Side-chain replacements in a minibinder against a putative pre-16S rRNA nuclease

The target was a bacterial putative pre-16S rRNA nuclease.

Target sequence: MSILSIDFGERRIGLAVSDPFETMALPLPPLERTNRVEDARRIAQTARDRGIRELVMGLPLTLQGERGPAAQKTEAFAELLRAALPEGEIHFVDERMTTAQASKVLIAADLSRKRRKQVIDGMAAALILDTYLARRKRP

Starting minibinder: QEEEAEEDEEALVALIRKFFRFLLRRYFRRYFRPLELGGEEAREEVERRFERYFQQYVEWYRRQ

Structure prediction before any mutation:
């Protein structure tokens, strides 16, 4: 059964999906935000269309490990998602570790423009999912 | 300005490809060993799947 990961961002919602054997993290095109209720409904429909019941969200903690405004917004969105997909199970992944991984991968990139930031921001869901899969499959 | 945008797009597509190759490499390190029997067709299938998702992502990006 595939797993869907969600990165709830300010402008876009990042998405990634696993293969049915839960081994690959495959980036999907981001979802443009409209409003939170409609966004949750659209993600719920994506999960249903793919037969997905396991969801993973990034939890953007502060550097001190606290639930700041971003984490609170993410948790509030998770509640809307639970309402839209009651058959789904939502797990959280601490984003502090995925941010460090992203930095290492992208440090050689010649960063210059807003478009590059959009591409990088869209990749977070795949890193979240990759981290989640690695934890689950450890022997 | 059009020249800068084309160079910027090519650089961003290359960044997307680099990211997909990073995920593919992590997958192989985690689940595949170079000398495991019968792995060639499985490896190619994984590579084709990553390439398909890469192309889908680039198509989305280009429409933005």
């Amino acid at each position: 059964m595939s797993i869907l990961s969600i990165d709830f961002g300010e402008r876009r919602i990042g998405l990634a999906v696993s293969d049915p054997f839960e081994t690959m993290a495959l980036p999907l095109p981001p979802l443009e935000r409209t409003n939170r209720v409609e966004d949750a409904r659209r993600i719920a429909q994506t999960a249903r269309d793919r037969g997905i019941r396991e969801l993973v969200m990034g939890l953007p903690l502060t550097l001190q490990g606290e639930r700041g405004p971003a984490a609170q917004k993410t948790e509030a969105f998770a509640e809307l998602l639970r309402a839209a997909l009651p058959e789904g199970e939502i797990h959280f992944v601490d984003e502090r570790m995925t941010t460090a991984q992203a930095s290492k991968v992208l440090i050689a990139a010649d960063l210059s423009r807003k478009r590059r930031k959009q591409v990088i921001d869209g990749m977070a869901a795949a890193l979240i999912l990759d981290t989640y899969l690695a934890r689950r499959k450890r022997p | 300005q059009e020249e800068e945008a084309e160079e910027d797009e090519e650089a961003l597509v290359a960044l997307i490809r680099k990211f997909f190759r990073f995920l593919l490499r992590r997958y192989f390190r985690r689940y595949f060993r170079p000398l495991e029997l019968g792995g060639e067709e499985a490896r190619e299938e994984v590579e084709r799947r990553f390439e398909r998702y890469f192309q889908q992502y680039v198509e989305w990006y280009r429409r933005q």

All structures and binding changes described here were computed, and none was measured.

The first mutant changed tyrosine 61 to isoleucine in binder helix 2, where the ring had rested against target Val119. Predicted binding was weaker, so the starting design remained the parent. Ile61 only grazed target Pro29, and contacts shifted elsewhere, with binder Ile16 losing target Val119 and binder Leu23 losing target Pro27. The shorter, branched side chain may have changed how the helices sat.

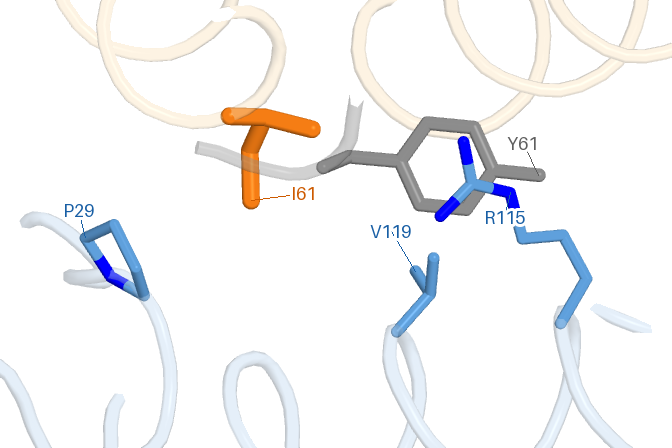
Tyrosine 61 to isoleucine, with the old side chain gray, the new one orange and target Pro29, Arg115 and Val119 blue. The close-ups each come from a single predicted structure, whose polar contacts are dashed; the description keeps to bonds found in a majority of the models.

In helix 1, phenylalanine 22 to lysine replaced a ring that lay against target Val105. The predicted loss was large, and the binder could not be placed reliably. A charged side chain was probably a poor partner for that nonpolar spot.

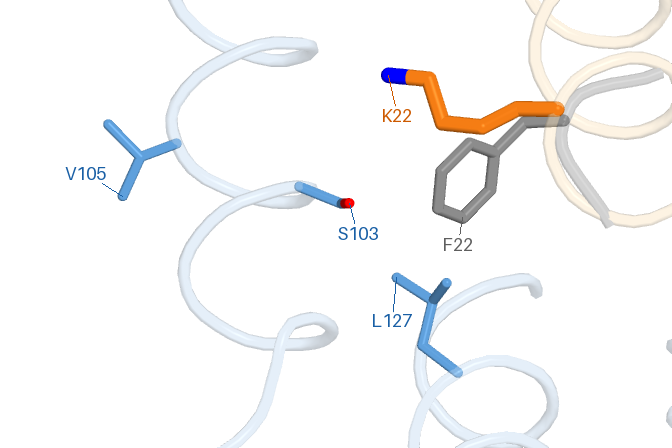
Phenylalanine 22 to lysine, with target Ser103, Val105 and Leu127.

The next mutant combined leucine 12 to valine, phenylalanine 20 to tyrosine and phenylalanine 50 to valine. Leu12 had touched target Arg115 and Val119, Phe20 target Pro27, and Phe50 target Met24 and Leu26. Predicted binding hardly changed, and the parent stayed. Tyr20 added target Leu26 and a hydrogen bond to the Pro27 backbone, while Val50 lost target Leu26 and Val12 traded target Val119 for Leu111. These gains and losses may have cancelled.

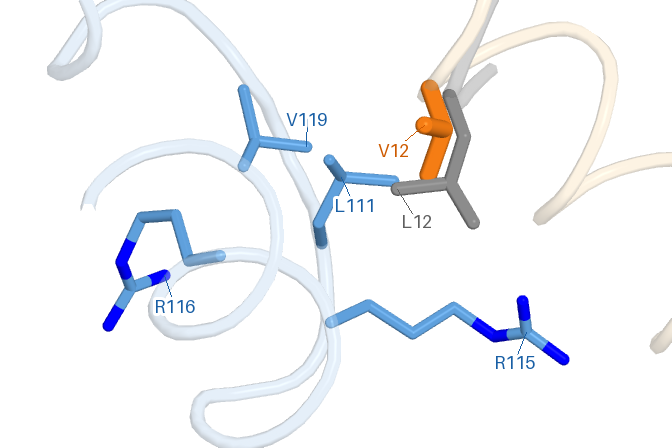
Leucine 12 to valine, with target Leu111, Arg115, Arg116 and Val119.

Glutamine 56 to isoleucine altered a helix 2 residue lying against target Pro29. The modelled interaction got stronger, and this mutant became the parent. Ile56 kept the same partner, so the likely benefit was a better match between a hydrocarbon side chain and the nonpolar proline ring.

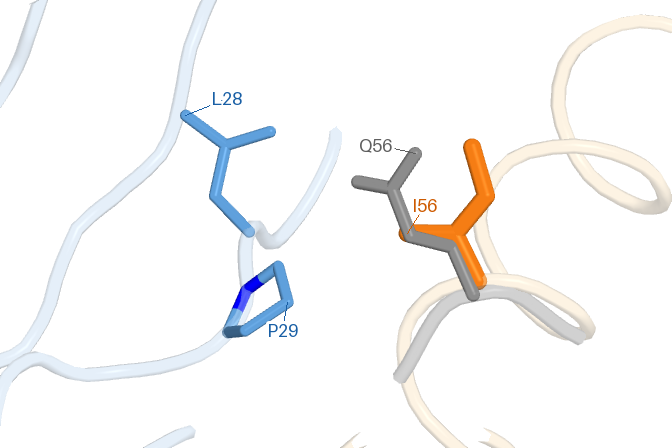
Glutamine 56 to isoleucine, with target Leu28 and Pro29.

Alanine 11 to tyrosine came together with tyrosine 27 to phenylalanine and tyrosine 53 to phenylalanine. Ala11 had brushed target Leu111, Tyr27 had met target Thr23 and Met24, and Tyr53 had covered target Val17, Leu26 and Leu28. The set was predicted to destabilize the complex severely and was dropped. Both phenylalanines kept those partners, and Tyr11 just reached target Ala109. The contacts did not explain the loss, which could have come from either missing hydroxyl or the added bulk at position 11.

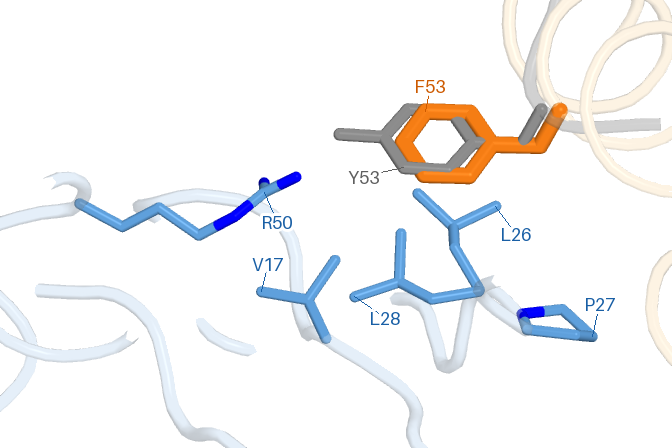
Tyrosine 53 to phenylalanine, with target Val17, Leu26, Pro27, Leu28 and Arg50.

Valine 46 to alanine shortened a helix 2 side chain that touched target Met24. It gave a predicted gain and joined Ile56 in the parent. Ala46 still reached the methionine, so no new contact accounted for the result. Alanine favors helices more than valine does, which may have helped.

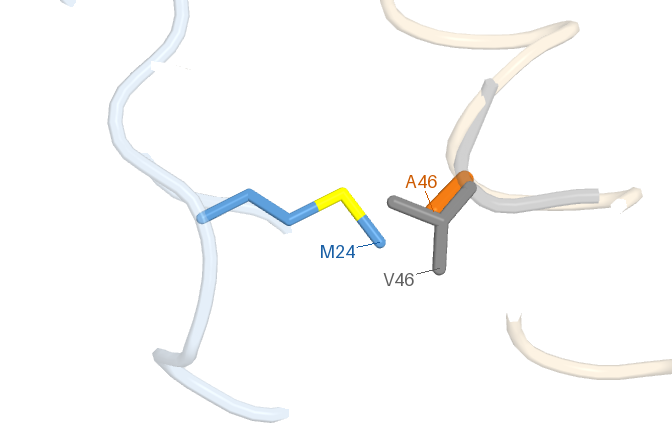
Valine 46 to alanine, with target Met24.

Leucine 23 to valine changed a helix 1 residue that contacted target Pro27 and Asp130. Predicted binding was far weaker, with no dependable arrangement of the complex, and the parent kept its leucine. Valine is shorter and branches next to the backbone, so it probably could not fill the same space.

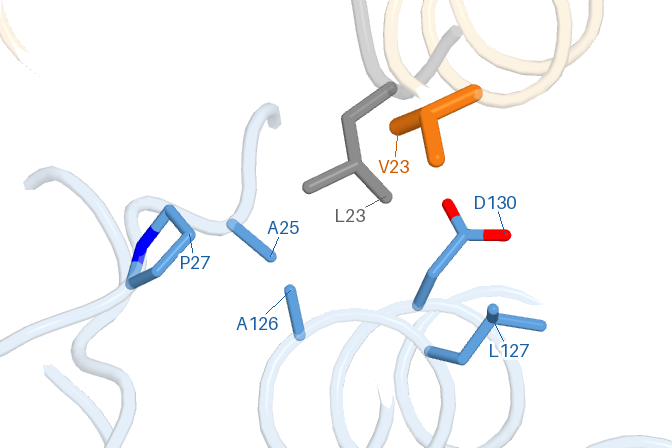
Leucine 23 to valine, with target Ala25, Pro27, Ala126, Leu127 and Asp130.

Proline 34 to arginine, late in helix 1, replaced a residue with no consistent target partner. Expected affinity stayed about level, and the parent was unchanged. Arg34 lay against target Pro139 and hydrogen bonded to the backbone of target Arg138 and Pro139, while binder Ala46 lost target Met24. Chain ends are often mobile, so these bonds to the target's tail may have been worth little.

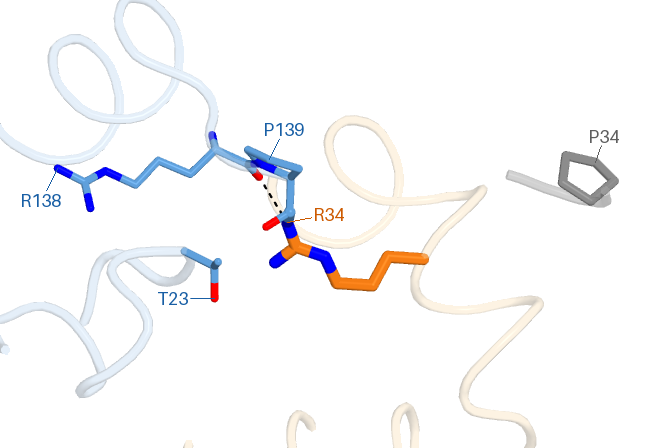
Proline 34 to arginine, with the old binder overlaid on the new pose beside target Thr23, Arg138 and Pro139.

Next door, leucine 35 to tyrosine changed another residue without a regular partner on the target. There was no clear predicted gain or loss, and it was not kept. Tyr35 did not engage the target either, which probably explains the result.

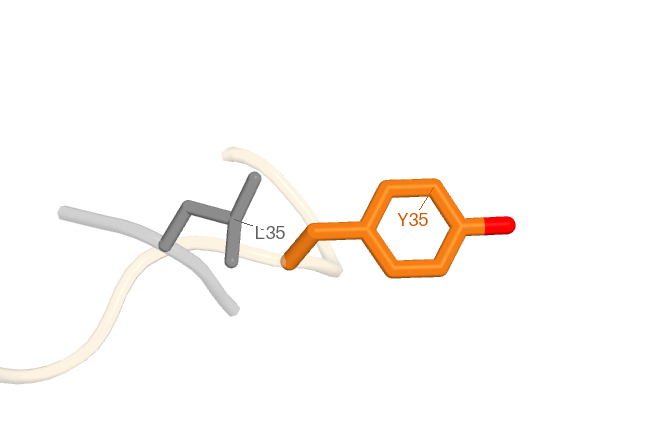
Leucine 35 to tyrosine, with no target residue near enough to draw.

Another mutant combined aspartate 8 to glutamate, leucine 12 to isoleucine and proline 34 to arginine. Asp8 and Leu12 had both touched target Arg115, the aspartate also forming a salt bridge, while Pro34 had no lasting contact. The combination was expected to enhance affinity, and all three replacements entered the parent. Glu8 and Ile12 stayed against Arg115, though without the salt bridge. Arg34 only skimmed target Thr23, and binder Ala46 lost target Met24. The contacts offered no clear reason for the gain. Arg34 had been neutral alone, suggesting a role for position 8 or 12, but neither was isolated.

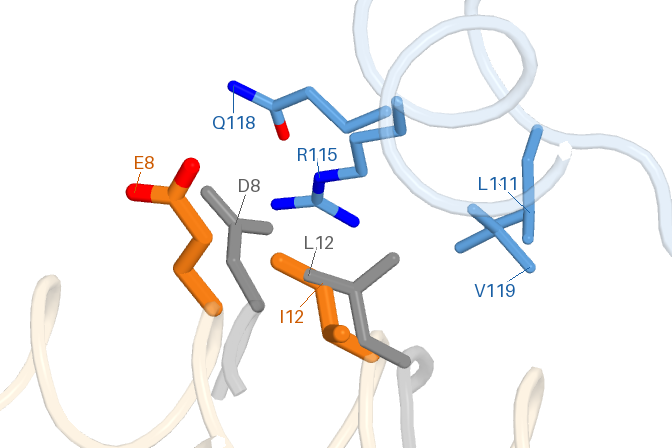
Leucine 12 to isoleucine and aspartate 8 to glutamate, with target Leu111, Arg115, Gln118 and Val119.

Phenylalanine 22 to tyrosine added a hydroxyl to the ring beside target Val105. The modelled interaction was about as strong as before, so Phe22 stayed. Tyr22 held Val105 and hydrogen bonded to target Gln101, while binder Ile16 lost target Met123. Taken with the lysine result, this suggested that the ring's packing mattered more than an added polar group.

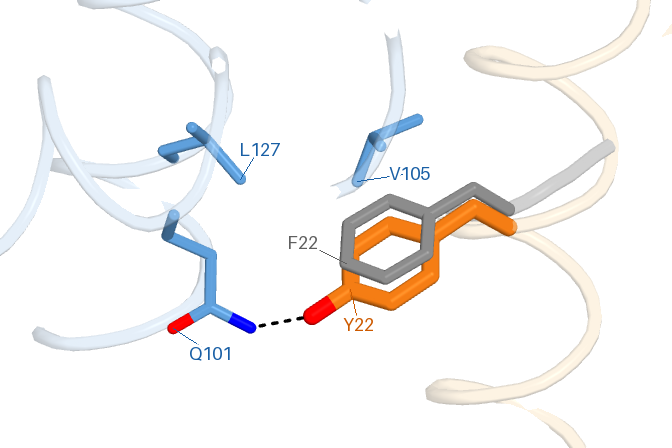
Phenylalanine 22 to tyrosine, with target Gln101, Val105 and Leu127.

Tyrosine 27 to alanine removed the helix 1 ring that covered target Thr23 and Met24. This was expected to reduce affinity and was not carried forward. Ala27 reached only Met24. Nearby, binder Arg30 moved from target Ala134 to Leu133 and the Thr23 backbone, and binder Tyr31 lost target Lys137. The rearrangement apparently could not make up for the missing ring.

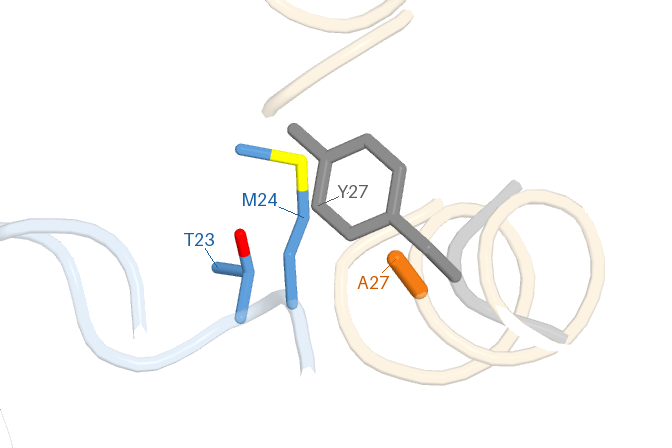
Tyrosine 27 to alanine, with target Thr23 and Met24.

Glutamate 9 to aspartate was tried with arginine 49 to isoleucine and tyrosine 61 to phenylalanine. In this parent, Arg49 touched target Asp19, Met24 and Leu26, while Glu9 and Tyr61 had no settled partners. Predicted binding was essentially unchanged, and the parent stood. Ile49 gave up Asp19, Asp9 formed a salt bridge with target Arg115, and Phe61 grazed target Arg115 and Gln118. Binder Ile12 and Ile16 gained target Val119, but binder Tyr57 lost its hydrogen bond to the target's Gly122 backbone, perhaps making an even trade overall.

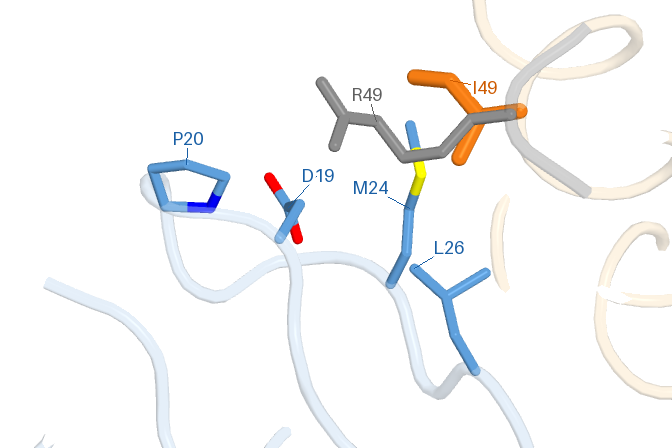
Arginine 49 to isoleucine, with target Asp19, Pro20, Met24 and Leu26.

A helix 1 mutant carried phenylalanine 19 to tryptophan, leucine 23 to valine and arginine 30 to glutamine. Phe19 had sat among target Pro27, Met123, Ala126 and Leu127, and Leu23 against target Pro27 and Asp130. Arg30 had formed a salt bridge with that aspartate and touched target Ala134 and Lys137. The modelled interaction got much weaker, and the mutant, which had no trustworthy bound structure, was discarded. Val23 had already caused a large predicted loss alone, so the effects of the bigger ring and the lost charge remained unknown.

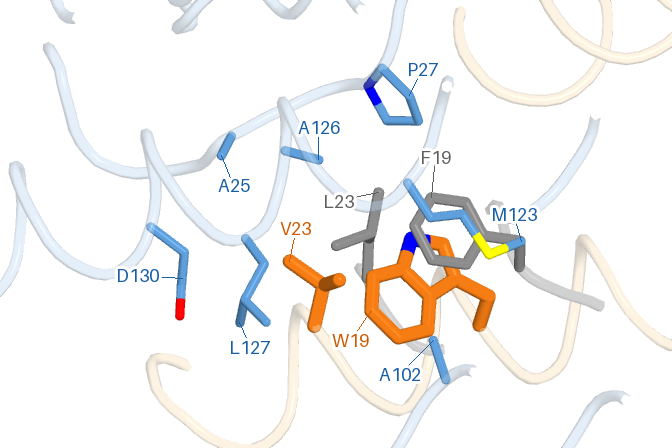
Phenylalanine 19 to tryptophan and leucine 23 to valine, with target Pro27, Met123, Ala126, Leu127 and Asp130.

Phenylalanine 22 to tyrosine, leucine 35 to tyrosine and tyrosine 61 to phenylalanine were then combined. Of the old residues, only Phe22 had a consistent partner, target Val105. Expected affinity was similar to the parent's, and none was adopted. Tyr22 kept Val105, Tyr35 stayed unengaged, and Phe61 leaned on target Arg115. Elsewhere, binder Ile16 gained target Val119 while binder Tyr57 and Trp60 lost target Gly122 and Arg12, respectively. Keeping rings at 22 and 61 probably made the replacements easy to accommodate.

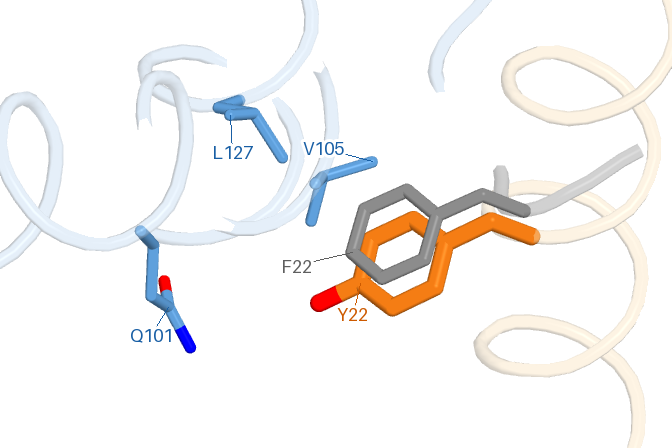
Phenylalanine 22 to tyrosine in the combined mutant, with target Gln101, Val105 and Leu127.

Valine 13 to isoleucine enlarged a helix 1 residue that made no persistent contact with the target. Predicted binding barely moved, and the valine was retained. Ile13 found no partner either, so its extra carbon presumably added nothing to the interface.

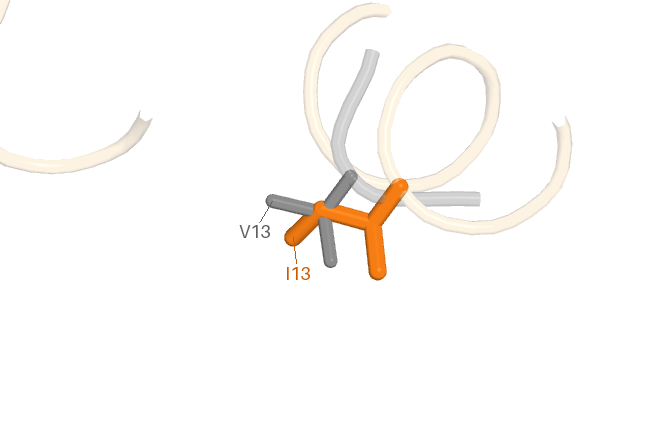
Valine 13 to isoleucine, with no target residue within drawing range.

Leucine 23 to valine was tried alone in the current parent, where the leucine still met target Pro27 and Asp130. Again it was predicted to destabilize the complex greatly and was rejected. This time the binder could be placed, and Val23 touched only target Ala25. Losing both original partners supported the idea that this position needed leucine's reach.

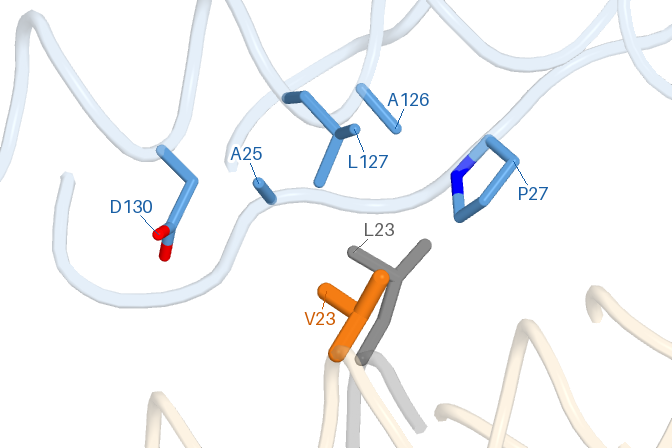
Leucine 23 to valine, shown among target Ala25, Pro27, Ala126, Leu127 and Asp130.

Phenylalanine 19 to methionine came with tyrosine 53 to glutamate and tryptophan 60 to threonine. Phe19 had contacted target Pro27, Met123, Ala126 and Leu127, Tyr53 target Val17, Leu26 and Leu28, and Trp60 target Arg12, Pro29 and Pro30. The result was a large predicted loss. Met19 retained only target Met123, Glu53 only target Leu26, and Thr60 only target Pro29, while binder Ile56 lost that proline. Stripping away aromatic packing and putting a charge on a hydrophobic patch were the likely causes, though no single replacement could be blamed.

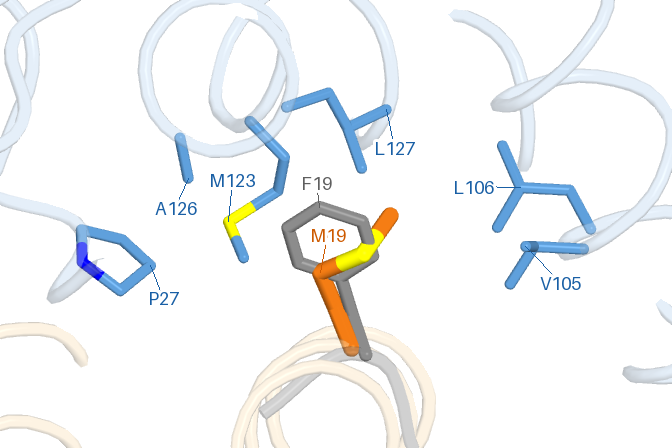
Phenylalanine 19 to methionine, with target Pro27, Val105, Leu106, Met123, Ala126 and Leu127.

The best design therefore carried aspartate 8 to glutamate, leucine 12 to isoleucine, proline 34 to arginine, valine 46 to alanine and glutamine 56 to isoleucine. Its predicted binding was far stronger than the starting design's, and its interface was modelled with confidence.

Final sequence: QEEEAEEEEEAIVALIRKFFRFLLRRYFRRYFRRLELGGEEAREEAERRFERYFQIYVEWYRRQ

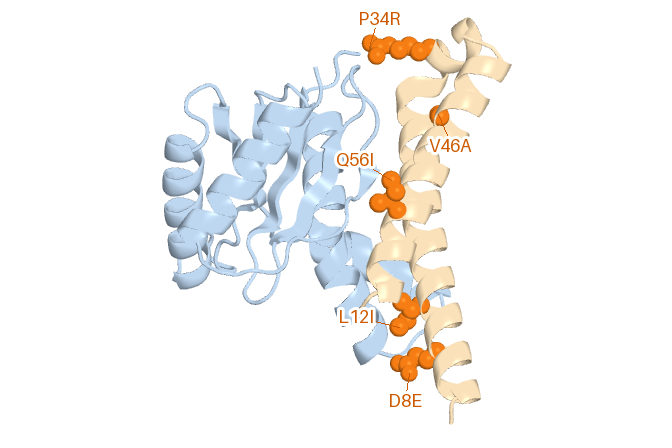
The final complex, with the target pale blue, the binder pale orange and the side chains that differ from the start as orange spheres.

Overall, the predictions favored a broad hydrophobic face over the target stretch from Thr23 to Pro30 and the neighboring helices. On binder helix 1, that meant a ring at 22 against target Val105, leucine at 23 reaching target Pro27 and Asp130, and tyrosine at 27 over target Thr23 and Met24. Binder Phe19, Tyr53, Tyr57 and Trp60 supplied much of the remaining packing, and binder Arg26 and Arg30 formed salt bridges with target Asp130, although none of these was tested alone. On helix 2, the predictions preferred nonpolar isoleucine at 56 against target Pro29 and a small alanine at 46. Binder Glu8, Ile12 and Arg34 were supported only as a set.

The predictions argued against lysine at binder position 22, valine at 23, alanine at 27 and isoleucine at 61. They also disfavored removing the rings at 19, 53 and 60 together, or pairing tyrosine at 11 with phenylalanines at 27 and 53. Replacements off the interface at 13 and 35 made little difference, and an extra hydrogen bond or salt bridge was no guarantee of a predicted gain.